# Mutating a minibinder against a Nostocales plasmid stabilization protein

The starting design is an 82-residue minibinder that lays its second and third helices against a plasmid stabilization protein from Nostocales.

Target sequence: MKYRVIILPVAKADMKTAAKWIRQNDSSEKAKAWVSEINKAIVTLSTFPARCALAPISDTFEEEIRQLLYGQGRGIYRILFTIQDETVVVLRVLHSARDIDSEF

Starting binder: MTEKEKRVIAQAVKEVNEFVKKLREKAKAGASPQELRRLHFRFSIDQGIKVDDKIGPNNEAYEELMKDLKAFIRELLKELEQ

This is the structural model for those sequences.
């Protein structure tokens, strides 16, 4: 079964903020590569999204909130999403060092 | 924007405005910050699916509308935590 994947506006803003930071602190080329790779990771959620573990914040909501980790070392991002029928809804894309409770 | 996009965005604006009024009423009635976050969460999911169904994923006016809603909620929660 293949799921439709939707990225909410707030999650798109998260990605733009991360890309801007990378562009300013590394390079435009690395920012473009990061955007390409994070979108590829998000697309993998179209297949078996329930393979991803529940995120810790999930217990404060009625919906199950799952996370997909992307990156290596200090560049790890959490792709937070929920599954609604046959749709994956991407809620946030947050750097692993950020406090999810205050950001969510 | 196409005429369809204009109609969908106009309706989304109306629904966000109604939702903002609902949040203010619930805050006055003593709703907790967590209850307000849950309401915003549910609204954002439902609205995101609805708008994507009608006009697809990349409408800048819709994205700005929901950014404004997020900013409103951030300020409302700050007021409650004082």
């Amino acid at each position: 079964m293949k799921y439709r994947v939707i990225i909410l506006p707030v999650a798109k803003a998260d990605m733009k903020t991360a890309a801007k930071w990378i562009r300013q602190n590394d390079s435009s080329e690395k920012a473009k590569a990061w955007v390409s790779e994070i979108n590829k990771a998000i697309v993998t959620l179209s297949t078996f999204p329930a393979r991803c573990a529940l995120a810790p914040i999930s217990d404060t909501f009625e919906e199950e909130i799952r996370q997909l980790l992307y990156g290596q070392g200090r560049g790890i991002y959490r792709i937070l999403f929920t599954i609604q029928d046959e749709t994956v809804v991407v809620l946030r894309v947050l750097h692993s060092a950020r406090d999810i409770d205050s950001e969510f | 924007m196409t005429e369809k996009e204009k109609r969908v965005i106009a309706q989304a604006v109306k629904e966000v405005n109604e939702f903002v009024k609902k949040l203010r009423e619930k805050a006055k009635a003593g709703a907790s910050p967590q209850e307000l976050r849950r309401l915003h969460f549910r609204f954002s999911i439902d609205q995101g699916i609805k708008v994507d169904d009608k006009i697809g994923p990349n409408n800048e006016a819709y994205e700005e509308l929901m950014k404004d809603l997020k900013a409103f909620i951030r300020e409302l929660l700050k007021e409650l935590e004082q």

On binder helix 2, Phe41, Ile45 and Ile49 cover a largely nonpolar patch of target strands and loops, flanked by salt bridges from Arg42, Asp52 and Asp53. Helix 3 rests against the target helix carrying Pro9, Val10 and Lys12. All structures and binding outcomes here are computed predictions, not measurements.

Each round mutates the baseline, the best design so far.

## Round 1: p.Asp53Leu

Predicted binding is essentially unchanged by p.Asp53Leu, so the baseline stays. On helix 2, a salt bridge to target Arg4 gives way to packing against the same residue, while binder Arg38 pairs with target Glu62. These changes may roughly cancel.

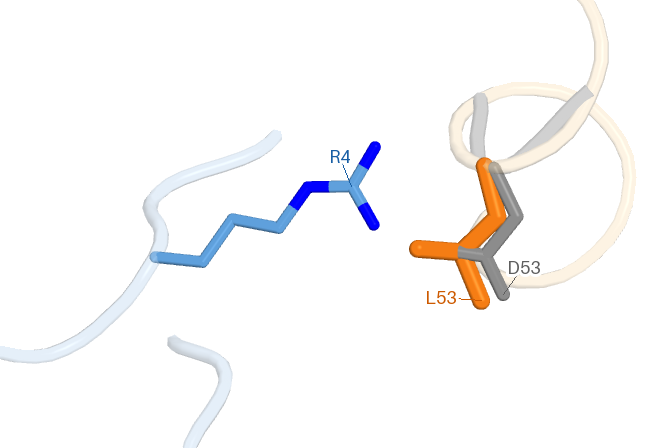
Binder p.Asp53Leu beside target Arg4, with the old side chain gray, the new one orange and target residues blue. Here and below, any dashes link polar atoms that lie close in one sampled model; the description keeps to bonds found in a majority of the models.

## Round 2: p.Tyr62Val

The p.Tyr62Val mutation is predicted to weaken binding and is dropped. Tyrosine reaches from helix 3 to target Pro9, whereas valine, probably too short, finds no lasting partner. Contacts gained elsewhere, with target Glu62 and Phe104, do not make up the difference.

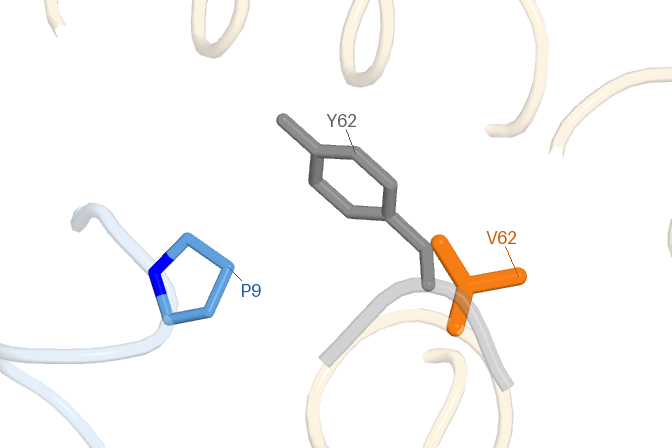
Binder p.Tyr62Val beside target Pro9.

## Round 3: p.Ile49Glu

With p.Ile49Glu comes a large predicted loss, and isoleucine stays. It lies on helix 2 against target strand residues Ile6, Gln84 and Val89. The variant cannot be placed reliably, so its contacts are unknown, but burying a carboxylate on that patch would plausibly be costly.

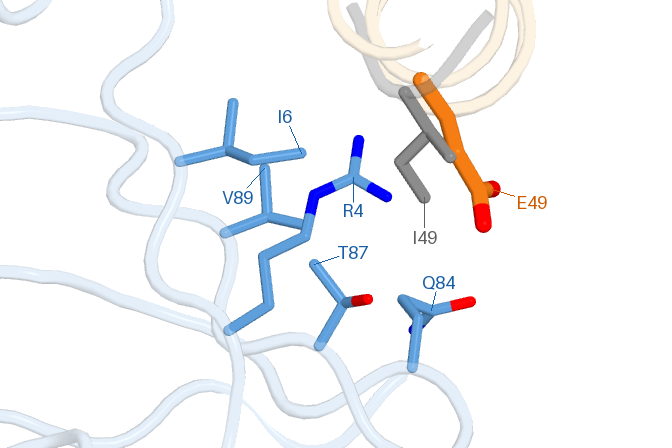
Binder p.Ile49Glu, overlaid on the baseline pose, with target Arg4, Ile6, Gln84, Thr87 and Val89.

## Round 4: p.Glu63Asp

Binding is predicted to improve with p.Glu63Asp, which joins the baseline. The shorter acid on helix 3 keeps target Pro9 and the salt bridge to Lys12, but gives up Lys16. Binder Lys70 gains a hydrogen bond to the target Phe104 backbone, and binder Asn58 loses its bond to Lys12. Perhaps the helix seats better this way.

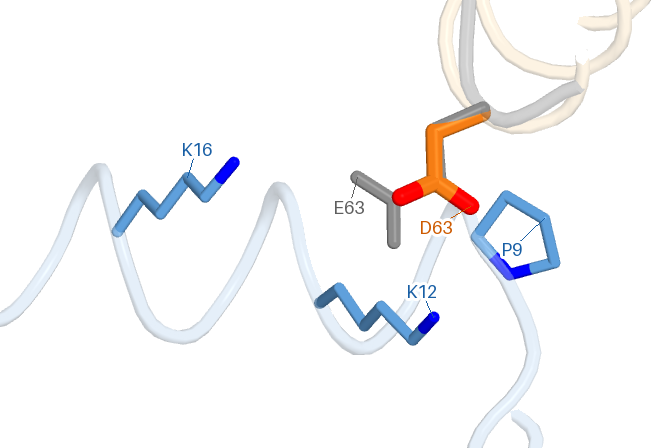
Binder p.Glu63Asp with target Pro9, Lys12 and Lys16.

## Round 5: p.Ile49Val

The p.Ile49Val variant is less likely to bind, by the model, and is set aside. Valine still touches target Ile6 but no longer reaches Gln84 or Val89. Being nonpolar is apparently not enough without isoleucine's extra carbon.

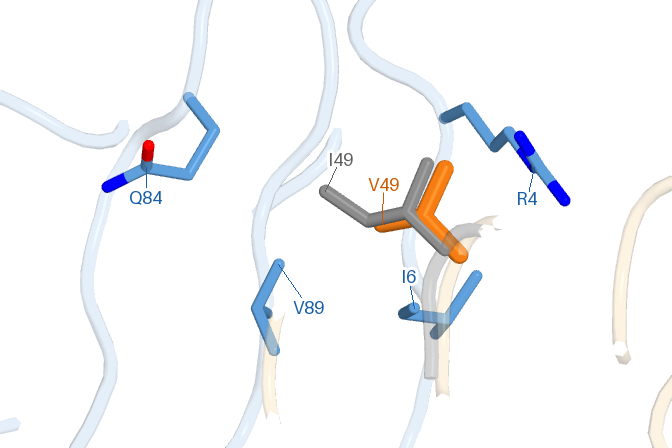
Binder p.Ile49Val with target Arg4, Ile6, Gln84 and Val89.

## Round 6: p.Ile49Arg

At the same position, p.Ile49Arg is predicted to impair binding severely and is not kept. Arginine retains the packing on target Ile6, Gln84 and Val89 and adds a salt bridge to Asp85, so the contacts alone do not explain the result. Partly burying a charge may cost more than the bridge returns.

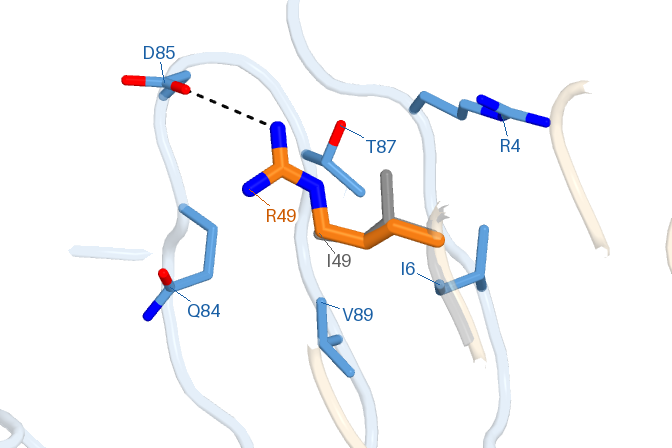
Binder p.Ile49Arg with target Ile6, Gln84, Asp85 and Val89.

## Round 7: p.Arg74Met

A predicted gain follows from p.Arg74Met, and it is carried forward. Arginine on helix 3 has no stable partner, and methionine only grazes target Ser102, which hardly explains the gain. Removing a positive charge might help, but that is conjecture.

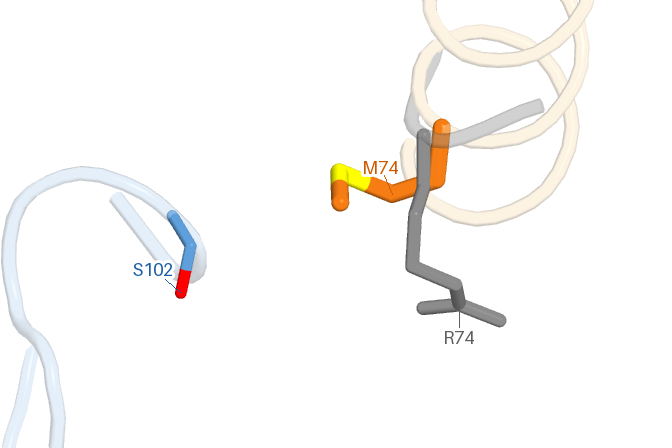
Binder p.Arg74Met beside target Ser102.

## Round 8: p.Asn58Asp

The p.Asn58Asp mutation leaves predicted binding about level, and the baseline keeps asparagine. This loop residue goes from brushing target Lys12 to forming a salt bridge with it. That lysine already pairs with binder Asp63, so another acid may add little.

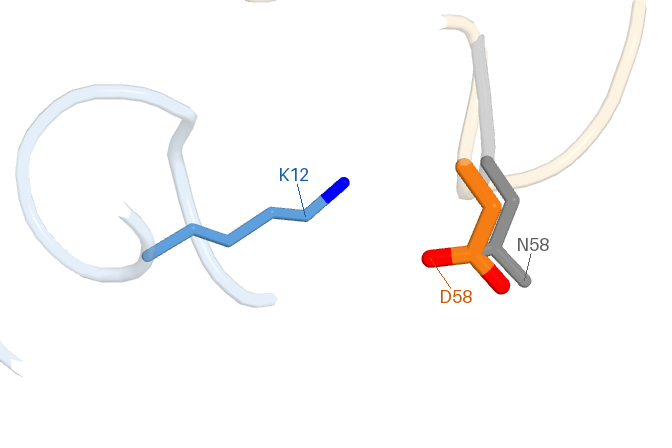
Binder p.Asn58Asp beside target Lys12.

## Round 9: p.Ile49Tyr

By the model, p.Ile49Tyr makes the design far less likely to bind, so it is discarded. Isoleucine now rests on target Gln84 and Val89. Tyrosine leaves Val89, touches Ile6 and hydrogen-bonds to Thr87 and the Gln84 backbone. Binder Ile45 meanwhile loses target Thr82 and Gln84, suggesting that the ring disturbs the neighboring packing.

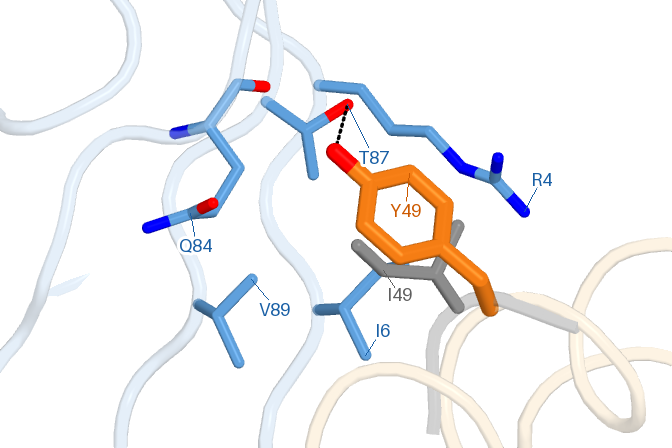
Binder p.Ile49Tyr with target Ile6, Gln84, Thr87 and Val89.

## Round 10: p.Arg42Ala

The p.Arg42Ala mutation is predicted to weaken binding greatly, and arginine is retained. From helix 2, it forms a salt bridge with target Glu63 and a hydrogen bond with Gln84. Alanine can make neither, and the variant has no dependable placement, consistent with arginine acting as a polar anchor.

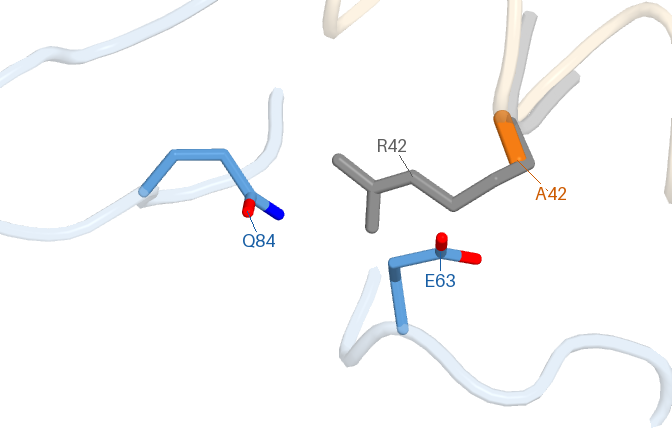
Binder p.Arg42Ala with target Glu63 and Gln84.

## Round 11: p.Ile49Lys

For p.Ile49Lys the result is a predicted loss, and the baseline stands. Lysine keeps isoleucine's contacts with target Gln84 and Val89 and adds Ile6 and Thr87. Its methylenes may partly imitate isoleucine, while its charge probably suits this patch poorly.

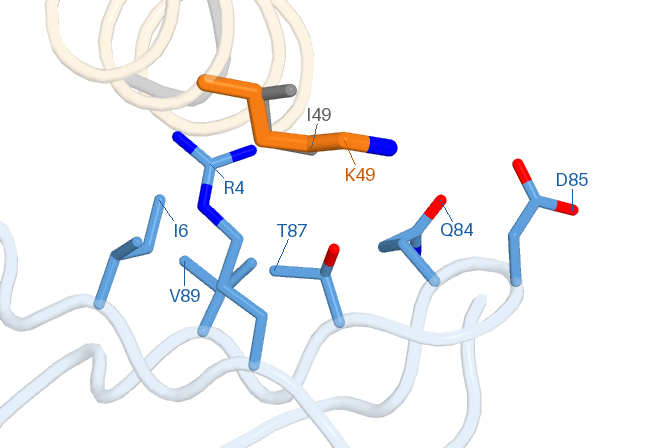
Binder p.Ile49Lys with target Ile6, Gln84, Thr87 and Val89.

## Round 12: p.Lys67Val

The p.Lys67Val mutation is predicted to strengthen binding and enters the baseline. This helix 3 position shifts from target Ala13 to Pro9, joining binder Tyr62 and Met66 around the proline ring, where a compact nonpolar group plausibly fits well. Elsewhere, binder Arg37 meets target Phe61, and binder Arg38 pairs with target Glu62.

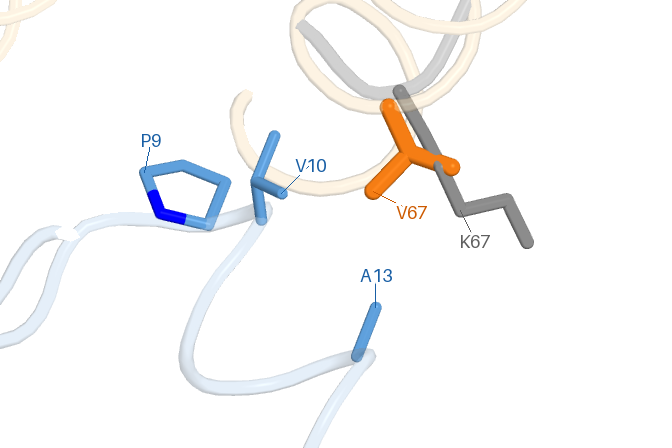
Binder p.Lys67Val with target Pro9, Val10 and Ala13.

## Round 13: p.Ile45Tyr

A large predicted loss rules out p.Ile45Tyr. Isoleucine sits centrally on helix 2, against target Thr82, Gln84, Val89 and Leu91, and tyrosine keeps only Gln84 and Val89. Binder Arg42 and Ile49 also lose their hold on target Gln84, as though the ring props the helix away from the strands.

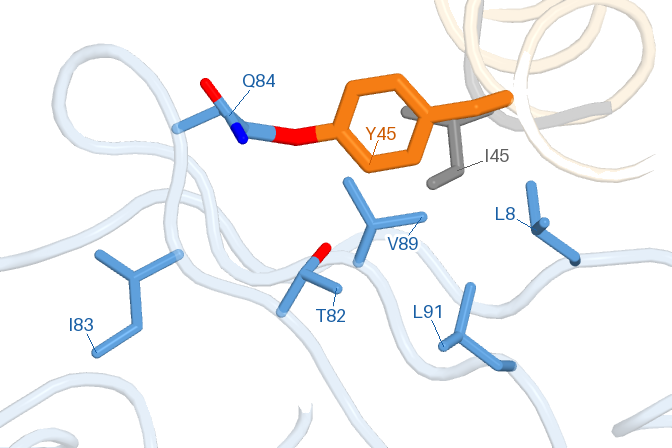
Binder p.Ile45Tyr with target Thr82, Gln84, Val89 and Leu91.

## Round 14: p.Lys70Asn

The p.Lys70Asn variant is about as likely to bind as the baseline, by the model, and is not adopted. On helix 3, asparagine keeps target Val10 and removes a positive charge near target Arg92, but forfeits the hydrogen bond to the Phe104 backbone. Relief and loss may offset each other.

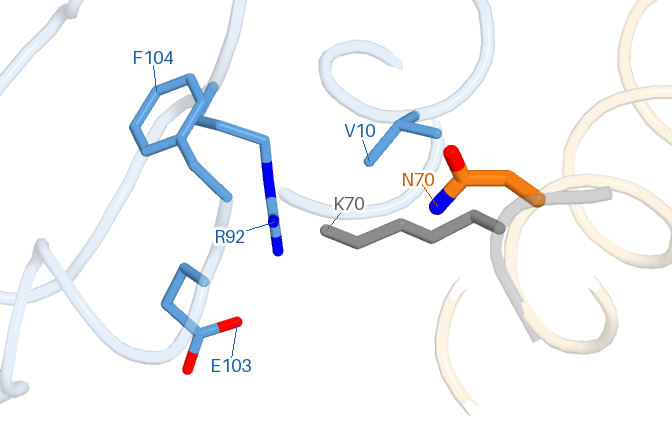
Binder p.Lys70Asn with target Val10, Arg92, Glu103 and Phe104.

## Round 15: p.Gln34Arg

Predicted binding holds steady with p.Gln34Arg, so glutamine remains. Both side chains lean from helix 2 onto target Thr60, but only glutamine hydrogen-bonds to its backbone. That bond seems dispensable.

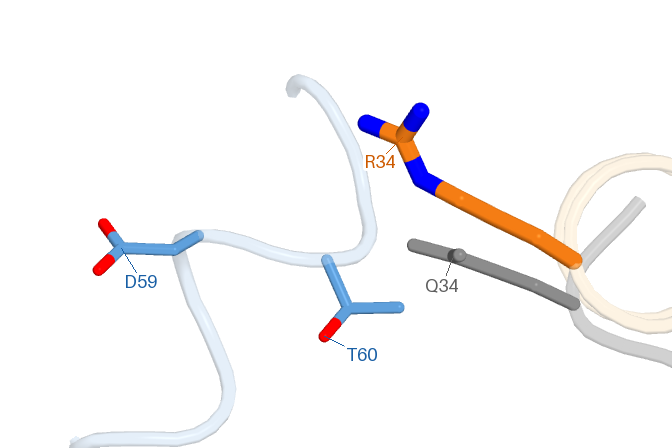
Binder p.Gln34Arg with target Asp59 and Thr60.

## Round 16: p.Phe41Leu

The p.Phe41Leu mutation is predicted to improve binding and is kept. Leucine holds target Phe61, Leu91 and Phe104 while releasing Glu63 and Ile65. Binder Ile45 now reaches target Glu63, and binder Gln34 gains a hydrogen bond to Thr60. The smaller side chain may let helix 2 settle more snugly.

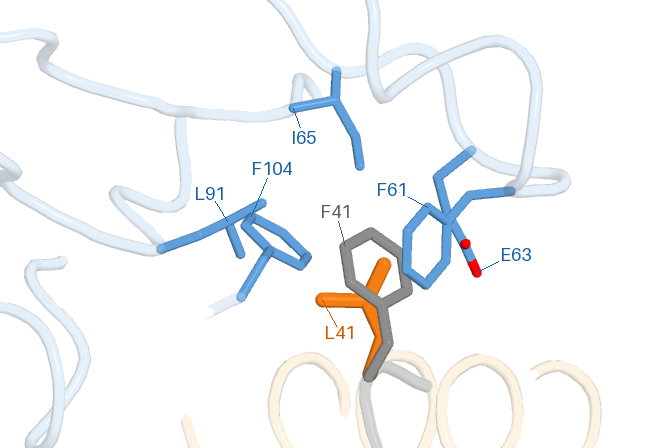
Binder p.Phe41Leu with target Phe61, Glu63, Ile65, Leu91 and Phe104.

## Round 17: p.Asp63Gln

No appreciable change in binding is predicted for p.Asp63Gln, and aspartate stays. Glutamine keeps target Pro9 but loses the salt bridge to Lys12. Binder Asn58 regains its hydrogen bond to that lysine, which may compensate.

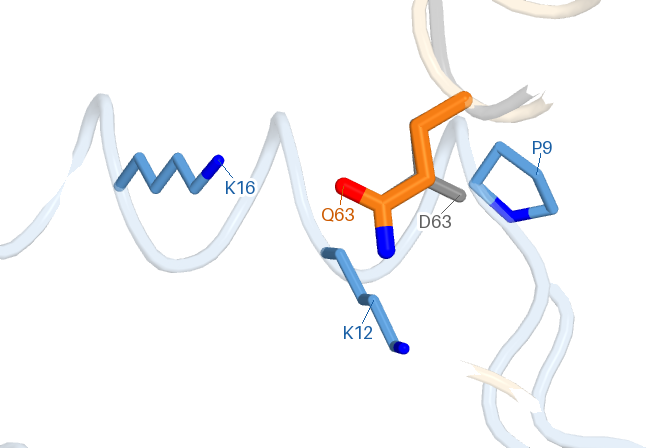
Binder p.Asp63Gln with target Pro9, Lys12 and Lys16.

## The combined design: p.Phe41Leu + p.Glu63Asp + p.Lys67Val + p.Arg74Met

The best design is the baseline set in round 16. By the model, it is far more likely to bind than the start, and its interface is predicted with confidence.

Final binder: MTEKEKRVIAQAVKEVNEFVKKLREKAKAGASPQELRRLHLRFSIDQGIKVDDKIGPNNEAYDELMVDLKAFIMELLKELEQ

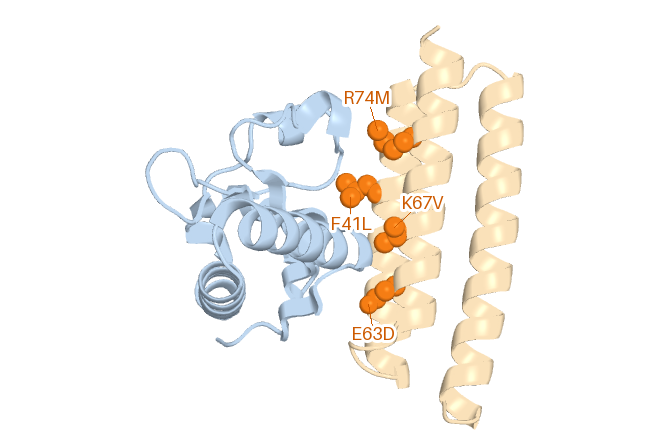
The final complex, with the target pale blue, the binder pale orange and the mutated side chains as orange spheres.

## What this target wants

On binder helix 2, the predictions favor closely fitted aliphatic side chains: Leu41 against target Phe61, Leu91 and Phe104, and Ile45 and Ile49 on the strand surface around Gln84 and Val89. They also favor keeping binder Arg42 to engage target Glu63 and Gln84.

On helix 3, they favor surrounding target Pro9 with Tyr62 and Val67, alongside the untested Met66. At binder position 63, aspartate outranks glutamate, though glutamine does about as well, so the charge appears optional. Methionine is preferred to arginine at 74, for unclear reasons.

The predictions argue against tyrosine at binder positions 45 or 49, a charge or the shorter valine at 49, and cutting back Arg42 or Tyr62. The substitutions tried at 34, 53, 58 and 70 make little difference. Overall, a close nonpolar fit around the anchoring arginine seems to matter more than extra salt bridges.